# Reading the interface of a minibinder against a bacterial solute-binding protein

The starting design is an 87-residue minibinder that rests its helices, strands and loops against a bacterial extracellular solute-binding protein.

Target sequence: MSRLISTLTTLAAVLLVSSQPLLATDSKPRELRIITDRTEQTLQPYFDAFEKKYNLKVKAVFMDEGLVSRLETRPTEADLIITQDAELLSIAKQKKLLRPFNSKAIINEIPAEFRDPDNYFYVDAYRARVIFYSKDRVKPDELSTYEDLASPKWKNRICIRSGMHEYNLALFGQFQAAYGPEKSRRIIKGIQANMAREPKGNDREQAKAISEGKCDIALMNTYYHPIMAATPDQQPWSEATRVFFPDQRSKGTFIMRSGVALTRATDNDAAARQFLDFMASTEGQTRMVNKTYQYPVNKTVSWHPLTSKLGEGQKEVRNGVFKMDFVPLDAIVGKREEVIRYLNEIRFDKKP

Starting design: MKYKLKVRKPTKEEAEAAKEYFLKQNMLPLNKSNDAIVVEVGDKTAVVVVDEFGDLEIYFAKRDENGKLNLYIEEVDEELERQLSKL

Modelled complex:
């Protein structure tokens, strides 16, 4: 530093040109700290690849809920926040808990609709909550919109997991945001009225119920069809069902977006930015696709072949490509609480 | 309807049965932070894991005619699932 400037002019210029090698060997960045509501099973292999590639250690806190509150009360705990619910990043931005990433690599690789317009966060993956239907008992022409699930033609034909589960709260929250409370409540009430049974089991167990003839359609996340196909004991459930993308003749199918952001208070900016670039990269996005069957956001990354088969038999869908409704993340914030109140009012998990 | 649940660590035999089943199913392997737990549900034994998306996967253990412990899928009601998710 200043001691290197006291030498001859020629030596100072040479020292400036060659000052990198020896200083870099002793100043290893500290561990990258991450707080997340995603699972260790999903993220740890991803962290391991990053650690190996960049010779860095990742230390993560995995939690079920309260991610924004934790960042707010412990602002120096983490360098990055990773969430399966990108609307939480909109809240964190509003609370001034984030800093912009401003990466040319991310801006070039990730389409604008998947980035915060001020570059405070980006969506790293998405999925949709869609209609799974019996291949043998339902024709795709019988299906159309989320609203149509309320039609009496579906009476005693719908399987669904608990309405209070986060997957349903996410979807119903988008109903609330996109349709307003009146139409949203009609759809939710109509789904309840059409249940074949009281809600039980996880998403995959709804496809099992379809395969057993207990119901004809279900609301499930897109990635469960590939997962069942790849899981020997569950293959009969995938073989019995197809996926239908609602609202393809209108505003498109709702998507659920996960995201990642740089914390405002990080003192580990360089390592955190390396991770953001890695997660957005072809390599990072390919790992995500191959491990989770979610949709990539990087322009260079192909969908998994099993994901590209989704929507087979639906005339609006070619090679799994569907029209997406990008409901603004700001509009979704707070809607789950309104939905929870209504689900409790109607006792959604009880068959009327 | 409230279940009487008893939570414990898996026996060596139960852990091997789970590992064998997960391998056959192409499921994500267990790791140190996602070890299976065992829940005794009346006279049944449940092996409970969390999948890659945070969903509970509940498998029941039963001995076959040769005394070998095997895992199988059985549908659980909402109340049992809710109680297991709190563990």

The binder's stretch from Asp51 to Glu57 presents acidic side chains to target Arg161 and Arg204 and sets Phe53 against target Tyr223. Its first helix meets target Asp233, while a later loop reaches target Arg197 and Lys200. All structures and binding effects here are model predictions, and experiments might show something different.

## Ile73 to Phe

Q: Binder Ile73, in a loop, leans on target Trp237. Does Phe here make a weaker predicted binder?

A: No, predicted binding is about the same, and Ile73 stays. The ring keeps Trp237 and reaches target Glu205 and Lys208, but binder Glu75 loses its packing against target Lys200, perhaps offsetting that.

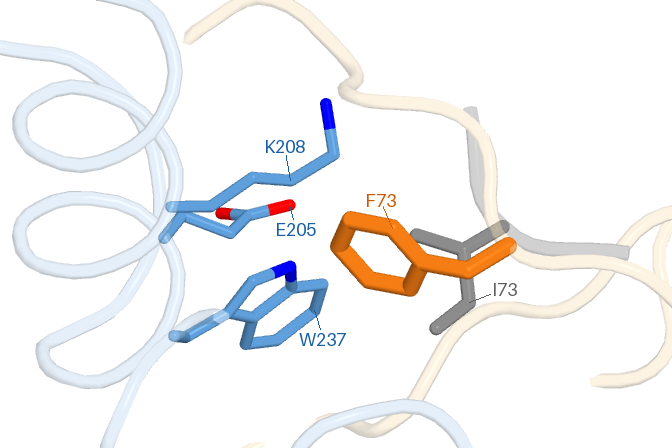
Ile73 to Phe, with the old side chain gray, the new one orange, and target Glu205, Lys208 and Trp237 blue. In every panel, a dashed line is a polar contact in that particular model; a bond that most other predictions lack is treated as absent in the text.

## Asp51 to Tyr

Q: Binder Asp51, on strand 3, forms a salt bridge with target Arg204 and a backbone hydrogen bond to target Gln41. Any binding penalty from Tyr?

A: Yes, a large predicted penalty, so Asp51 stays. The mutant cannot be placed reliably on the target. Replacing a compact charge partner with a bulky neutral ring is a plausible cause.

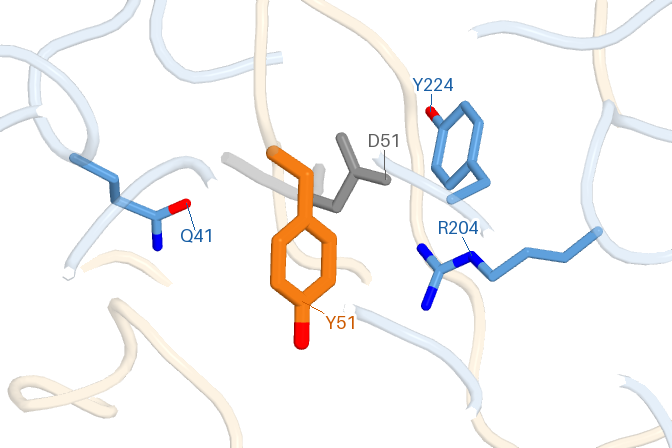
Asp51 to Tyr, with target Gln41, Arg204 and Tyr224.

## Phe53 to Ser, Gly54 to Ser and Glu57 to Asp

Q: The binder's loop residue Phe53 lies against target Tyr223, Ile227 and Thr292. On strand 4, Gly54 grazes target Thr39 and Glu57 pairs with target Arg204. Is a mutant with Ser53, Ser54 and Asp57 an improvement or a regression?

A: A predicted regression, and none is kept. Its position on the target is uncertain. Lost ring packing, crowding at 54 or a shorter acid could each contribute.

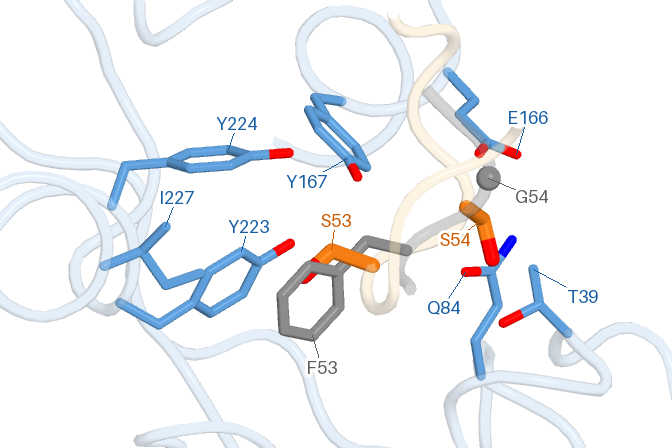
Phe53 to Ser and Gly54 to Ser, with target residues including Thr39, Tyr223 and Ile227.

## Asn34 to Ser

Q: Binder Asn34, in a loop, touches target Gln41. If I introduce Ser, does binding go down?

A: No, predicted binding holds steady, and Asn34 remains. Ser makes no lasting contact, and binder Ser33 loses its hydrogen bond to target Glu40, suggesting that this loop contributes little.

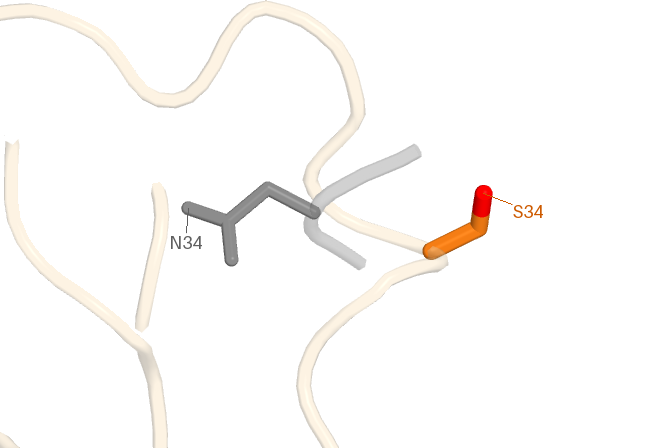
Asn34 to Ser, with the old binder laid onto the new pose and no target residue close enough to draw.

## Asp55 to Trp

Q: Binder Asp55, on strand 4, pairs with target Arg161 and hydrogen-bonds to target His165 and Tyr224. Does Trp make this a weaker binder?

A: Yes, far weaker in the prediction, so Asp55 stays. No dependable bound arrangement emerges. The large, uncharged ring probably cannot fit or satisfy this polar network.

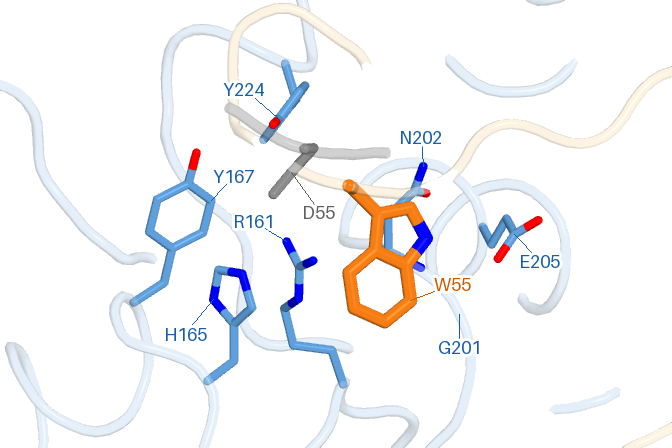
Asp55 to Trp, with target residues including Arg161, His165 and Tyr224.

## Phe53 to His

Q: Binder Phe53 nestles against target Tyr223, Ile227 and Thr292. Any binding penalty from His?

A: None; it's a predicted bonus, and this mutant becomes the running best. His touches target Tyr223, Thr292 and Gln294, giving up Ile227 but hydrogen-bonding to the Thr292 backbone. A ring that also offers a polar bond may suit this setting.

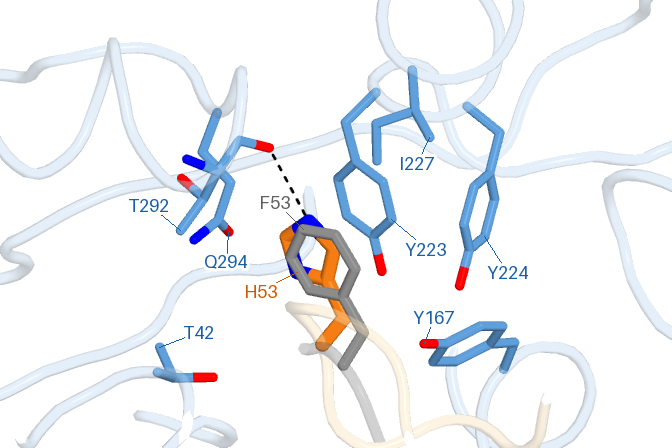
Phe53 to His, with target residues including Tyr223, Thr292 and Gln294.

## Glu75 to Asn

Q: The binder's loop residue Glu75 forms salt bridges with target Arg197 and Lys214 and lies along target Lys200 and Glu205. Is the Asn mutant an improvement or a regression over the running best?

A: A regression in modelled binding, so Glu75 stays. Asn hydrogen-bonds to target Lys208 but loses both salt bridges. This lysine- and arginine-rich patch likely prefers a negative charge.

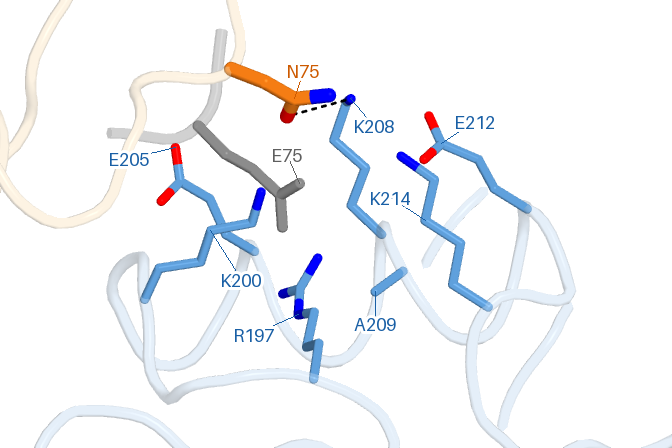
Glu75 to Asn, with target residues including Arg197, Lys208 and Lys214.

## Glu81 to Tyr

Q: In the running best, Glu81 on helix 3 forms a salt bridge with target Arg161. If I introduce Tyr, does binding go down?

A: No, predicted binding goes up, and Tyr81 is carried forward. It hydrogen-bonds to Arg161 and rests on target Gly201 and Asn202. Keeping a polar link while covering more surface probably outweighs the lost charge pair.

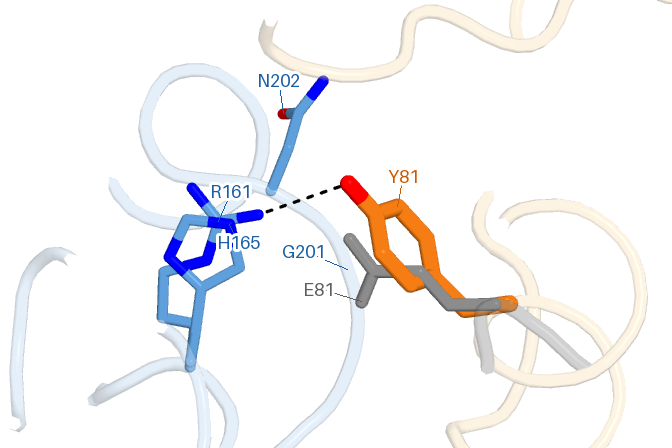
Glu81 to Tyr, with target Arg161, His165, Gly201 and Asn202.

## Glu78 to Ala

Q: Binder Glu78, on helix 3, sits against target Asp349, another acid. Does Ala make this a weaker binder?

A: No, a stronger one by prediction, and Ala78 joins the running best. It only brushes target Ser162, Pro199, Lys200 and Asp349, while binder Val76 regains a backbone hydrogen bond with target Gly201. Relief of charge repulsion is the likely benefit.

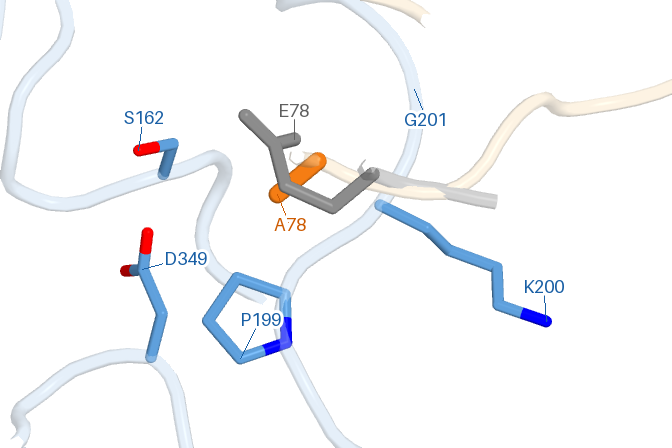
Glu78 to Ala, with target residues including Ser162, Lys200 and Asp349.

## Pro29 to Asp

Q: Binder Pro29, in helix 2, has no consistent contact with the target. Any binding penalty from Asp?

A: None predicted, and no bonus either, so Pro29 remains. Asp just reaches target Lys291, apparently too loosely for the opposite charges to matter.

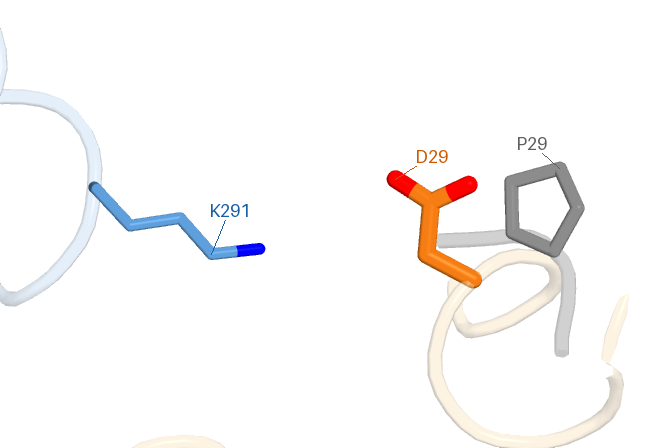
Pro29 to Asp, with target Lys291.

## Val50 to Lys

Q: Binder Val50, on strand 3, hydrogen-bonds through its backbone to target Gln41. Is the Lys mutant an improvement or a regression?

A: Neither; it is predicted to perform on par, and the running best is unchanged. Lys forms a salt bridge with target Asp64 but loses the Gln41 bond, possibly an even trade.

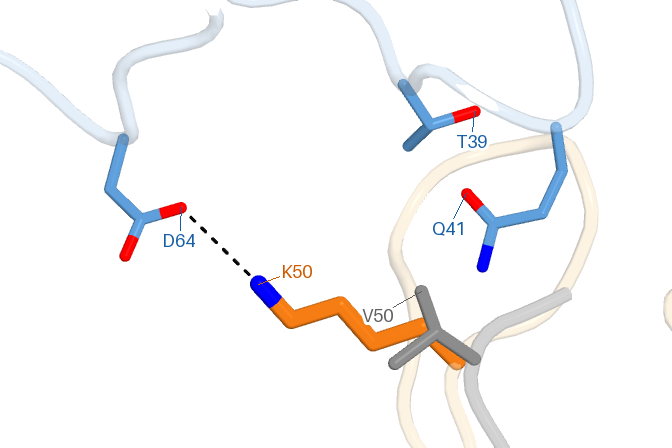
Val50 to Lys, with target Thr39, Gln41 and Asp64.

## Asn31 to Ala, Val50 to Lys and His53 to Phe

Q: Binder Asn31, in helix 2, has no regular target partner. Binder Val50 bonds to target Gln41, and binder His53 meets target Tyr223, Thr292 and Gln294. If I introduce Ala31, Lys50 and Phe53 together, does binding go down?

A: No, computed binding goes up, and all three are kept. Ala31 makes no persistent contact, Lys50 pairs with target Asp64, and Phe53 trades the Thr292 hydrogen bond for added packing against target Tyr224 and Ile227. No single substitution earns the credit: Lys50 alone is neutral, His outperforms Phe in an earlier background, and Ala31 is never tested alone.

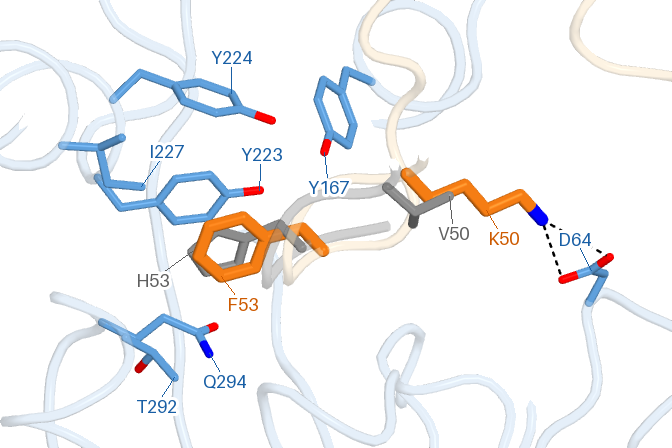
His53 to Phe and Val50 to Lys, with target residues including Asp64, Tyr223, Tyr224 and Ile227.

## Glu52 to Val

Q: The binder's loop residue Glu52 touches target Gln41, and its backbone hydrogen-bonds to target Thr39 and Thr42. Does Val make this a weaker binder?

A: No, predicted binding is essentially unchanged, and Glu52 stays. Val keeps those contacts and adds packing against Thr42, suggesting that the backbone matters more here than the acid.

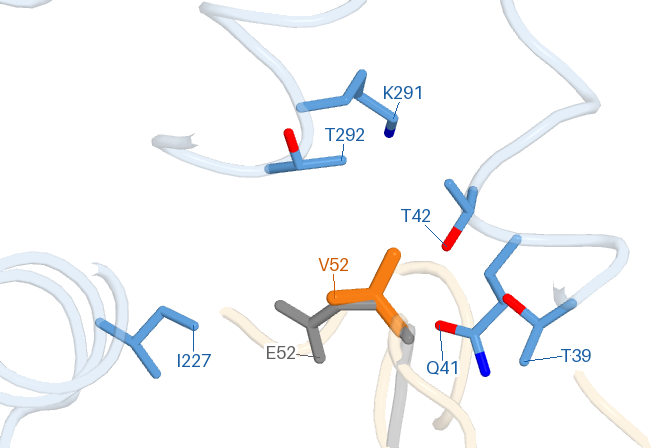
Glu52 to Val, with target residues including Thr39, Gln41 and Thr42.

## Leu30 to Gly, Gly54 to Glu and Glu57 to Pro

Q: Binder Leu30, in helix 2, skims target Gln41, while binder Gly54 grazes target Thr39 and binder Glu57 pairs with target Arg204. Any binding penalty from combining Gly30, Glu54 and Pro57?

A: Yes, a large predicted penalty, and none is kept. Gly30 has no stable contact, the Glu54 backbone bonds to Arg204, and Pro57 touches target Glu205 without replacing the salt bridge. Proline may distort the strand, glutamate may crowd the interface and glycine may loosen the helix, but their effects cannot be separated.

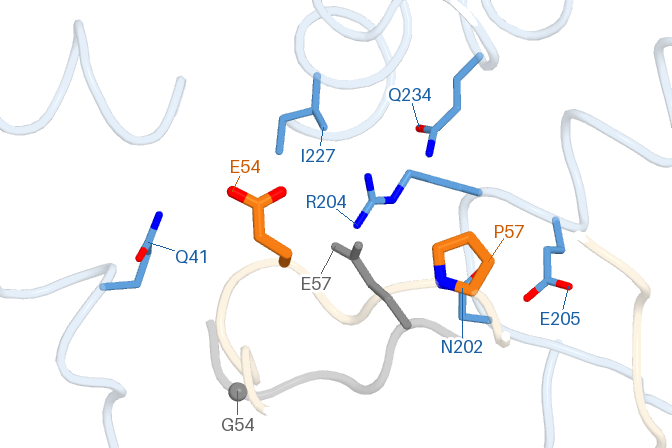
Gly54 to Glu and Glu57 to Pro, with the old binder laid onto the new pose and target residues including Asn202, Arg204 and Glu205.

## Glu52 to Arg

Q: Binder Glu52 holds target Thr39 and Thr42 through its backbone and touches target Gln41. Is the Arg mutant an improvement or a regression?

A: A large predicted regression, so Glu52 remains. Arg keeps Thr39 and Gln41, reaches target Ile227 and bonds to the backbone of target Lys291, but loses the Thr42 bond that Glu and Val both make. Its length or positive charge may pull the loop out of position.

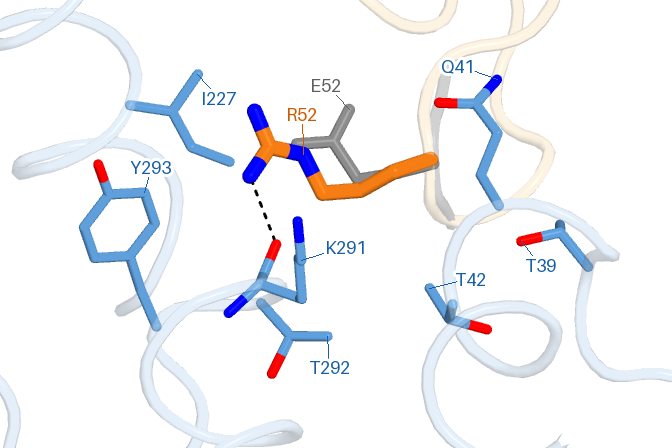
Glu52 to Arg, with target residues including Thr39, Thr42, Ile227 and Lys291.

## The best design and what the target favors

The top-ranked design carries Asn31 to Ala, Val50 to Lys, Glu78 to Ala and Glu81 to Tyr, with Phe53 as at the start. It is predicted to bind far better than the starting design, with a confidently modelled interface.

Final design: MKYKLKVRKPTKEEAEAAKEYFLKQNMLPLAKSNDAIVVEVGDKTAVVVKDEFGDLEIYFAKRDENGKLNLYIEEVDAELYRQLSKL

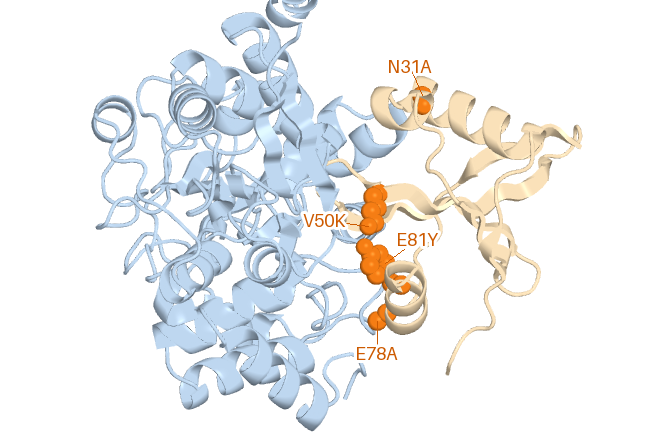
The whole final complex, with the target pale blue, the binder pale orange and side chains that differ from the start as orange spheres.

The predictions favor an interface carried by binder Asp51, Asp55 and Glu75, whose acids face target Arg204, Arg161 and Arg197 respectively. They favor a ring at binder position 53, His or Phe depending on background, and Glu or Val at 52, preserving the backbone bond to target Thr42. On helix 3, they prefer small, neutral Ala at 78 and Tyr at 81, which both packs and hydrogen-bonds. Lys50 is tolerated, with a gain seen only in combination.

They disfavor bulky aromatics at binder positions 51 and 55, Arg at 52, neutral Asn at 75 and an acid beside target Asp349. Keeping binder Gly54 and Glu57 also looks prudent, though that evidence comes only from combined substitutions.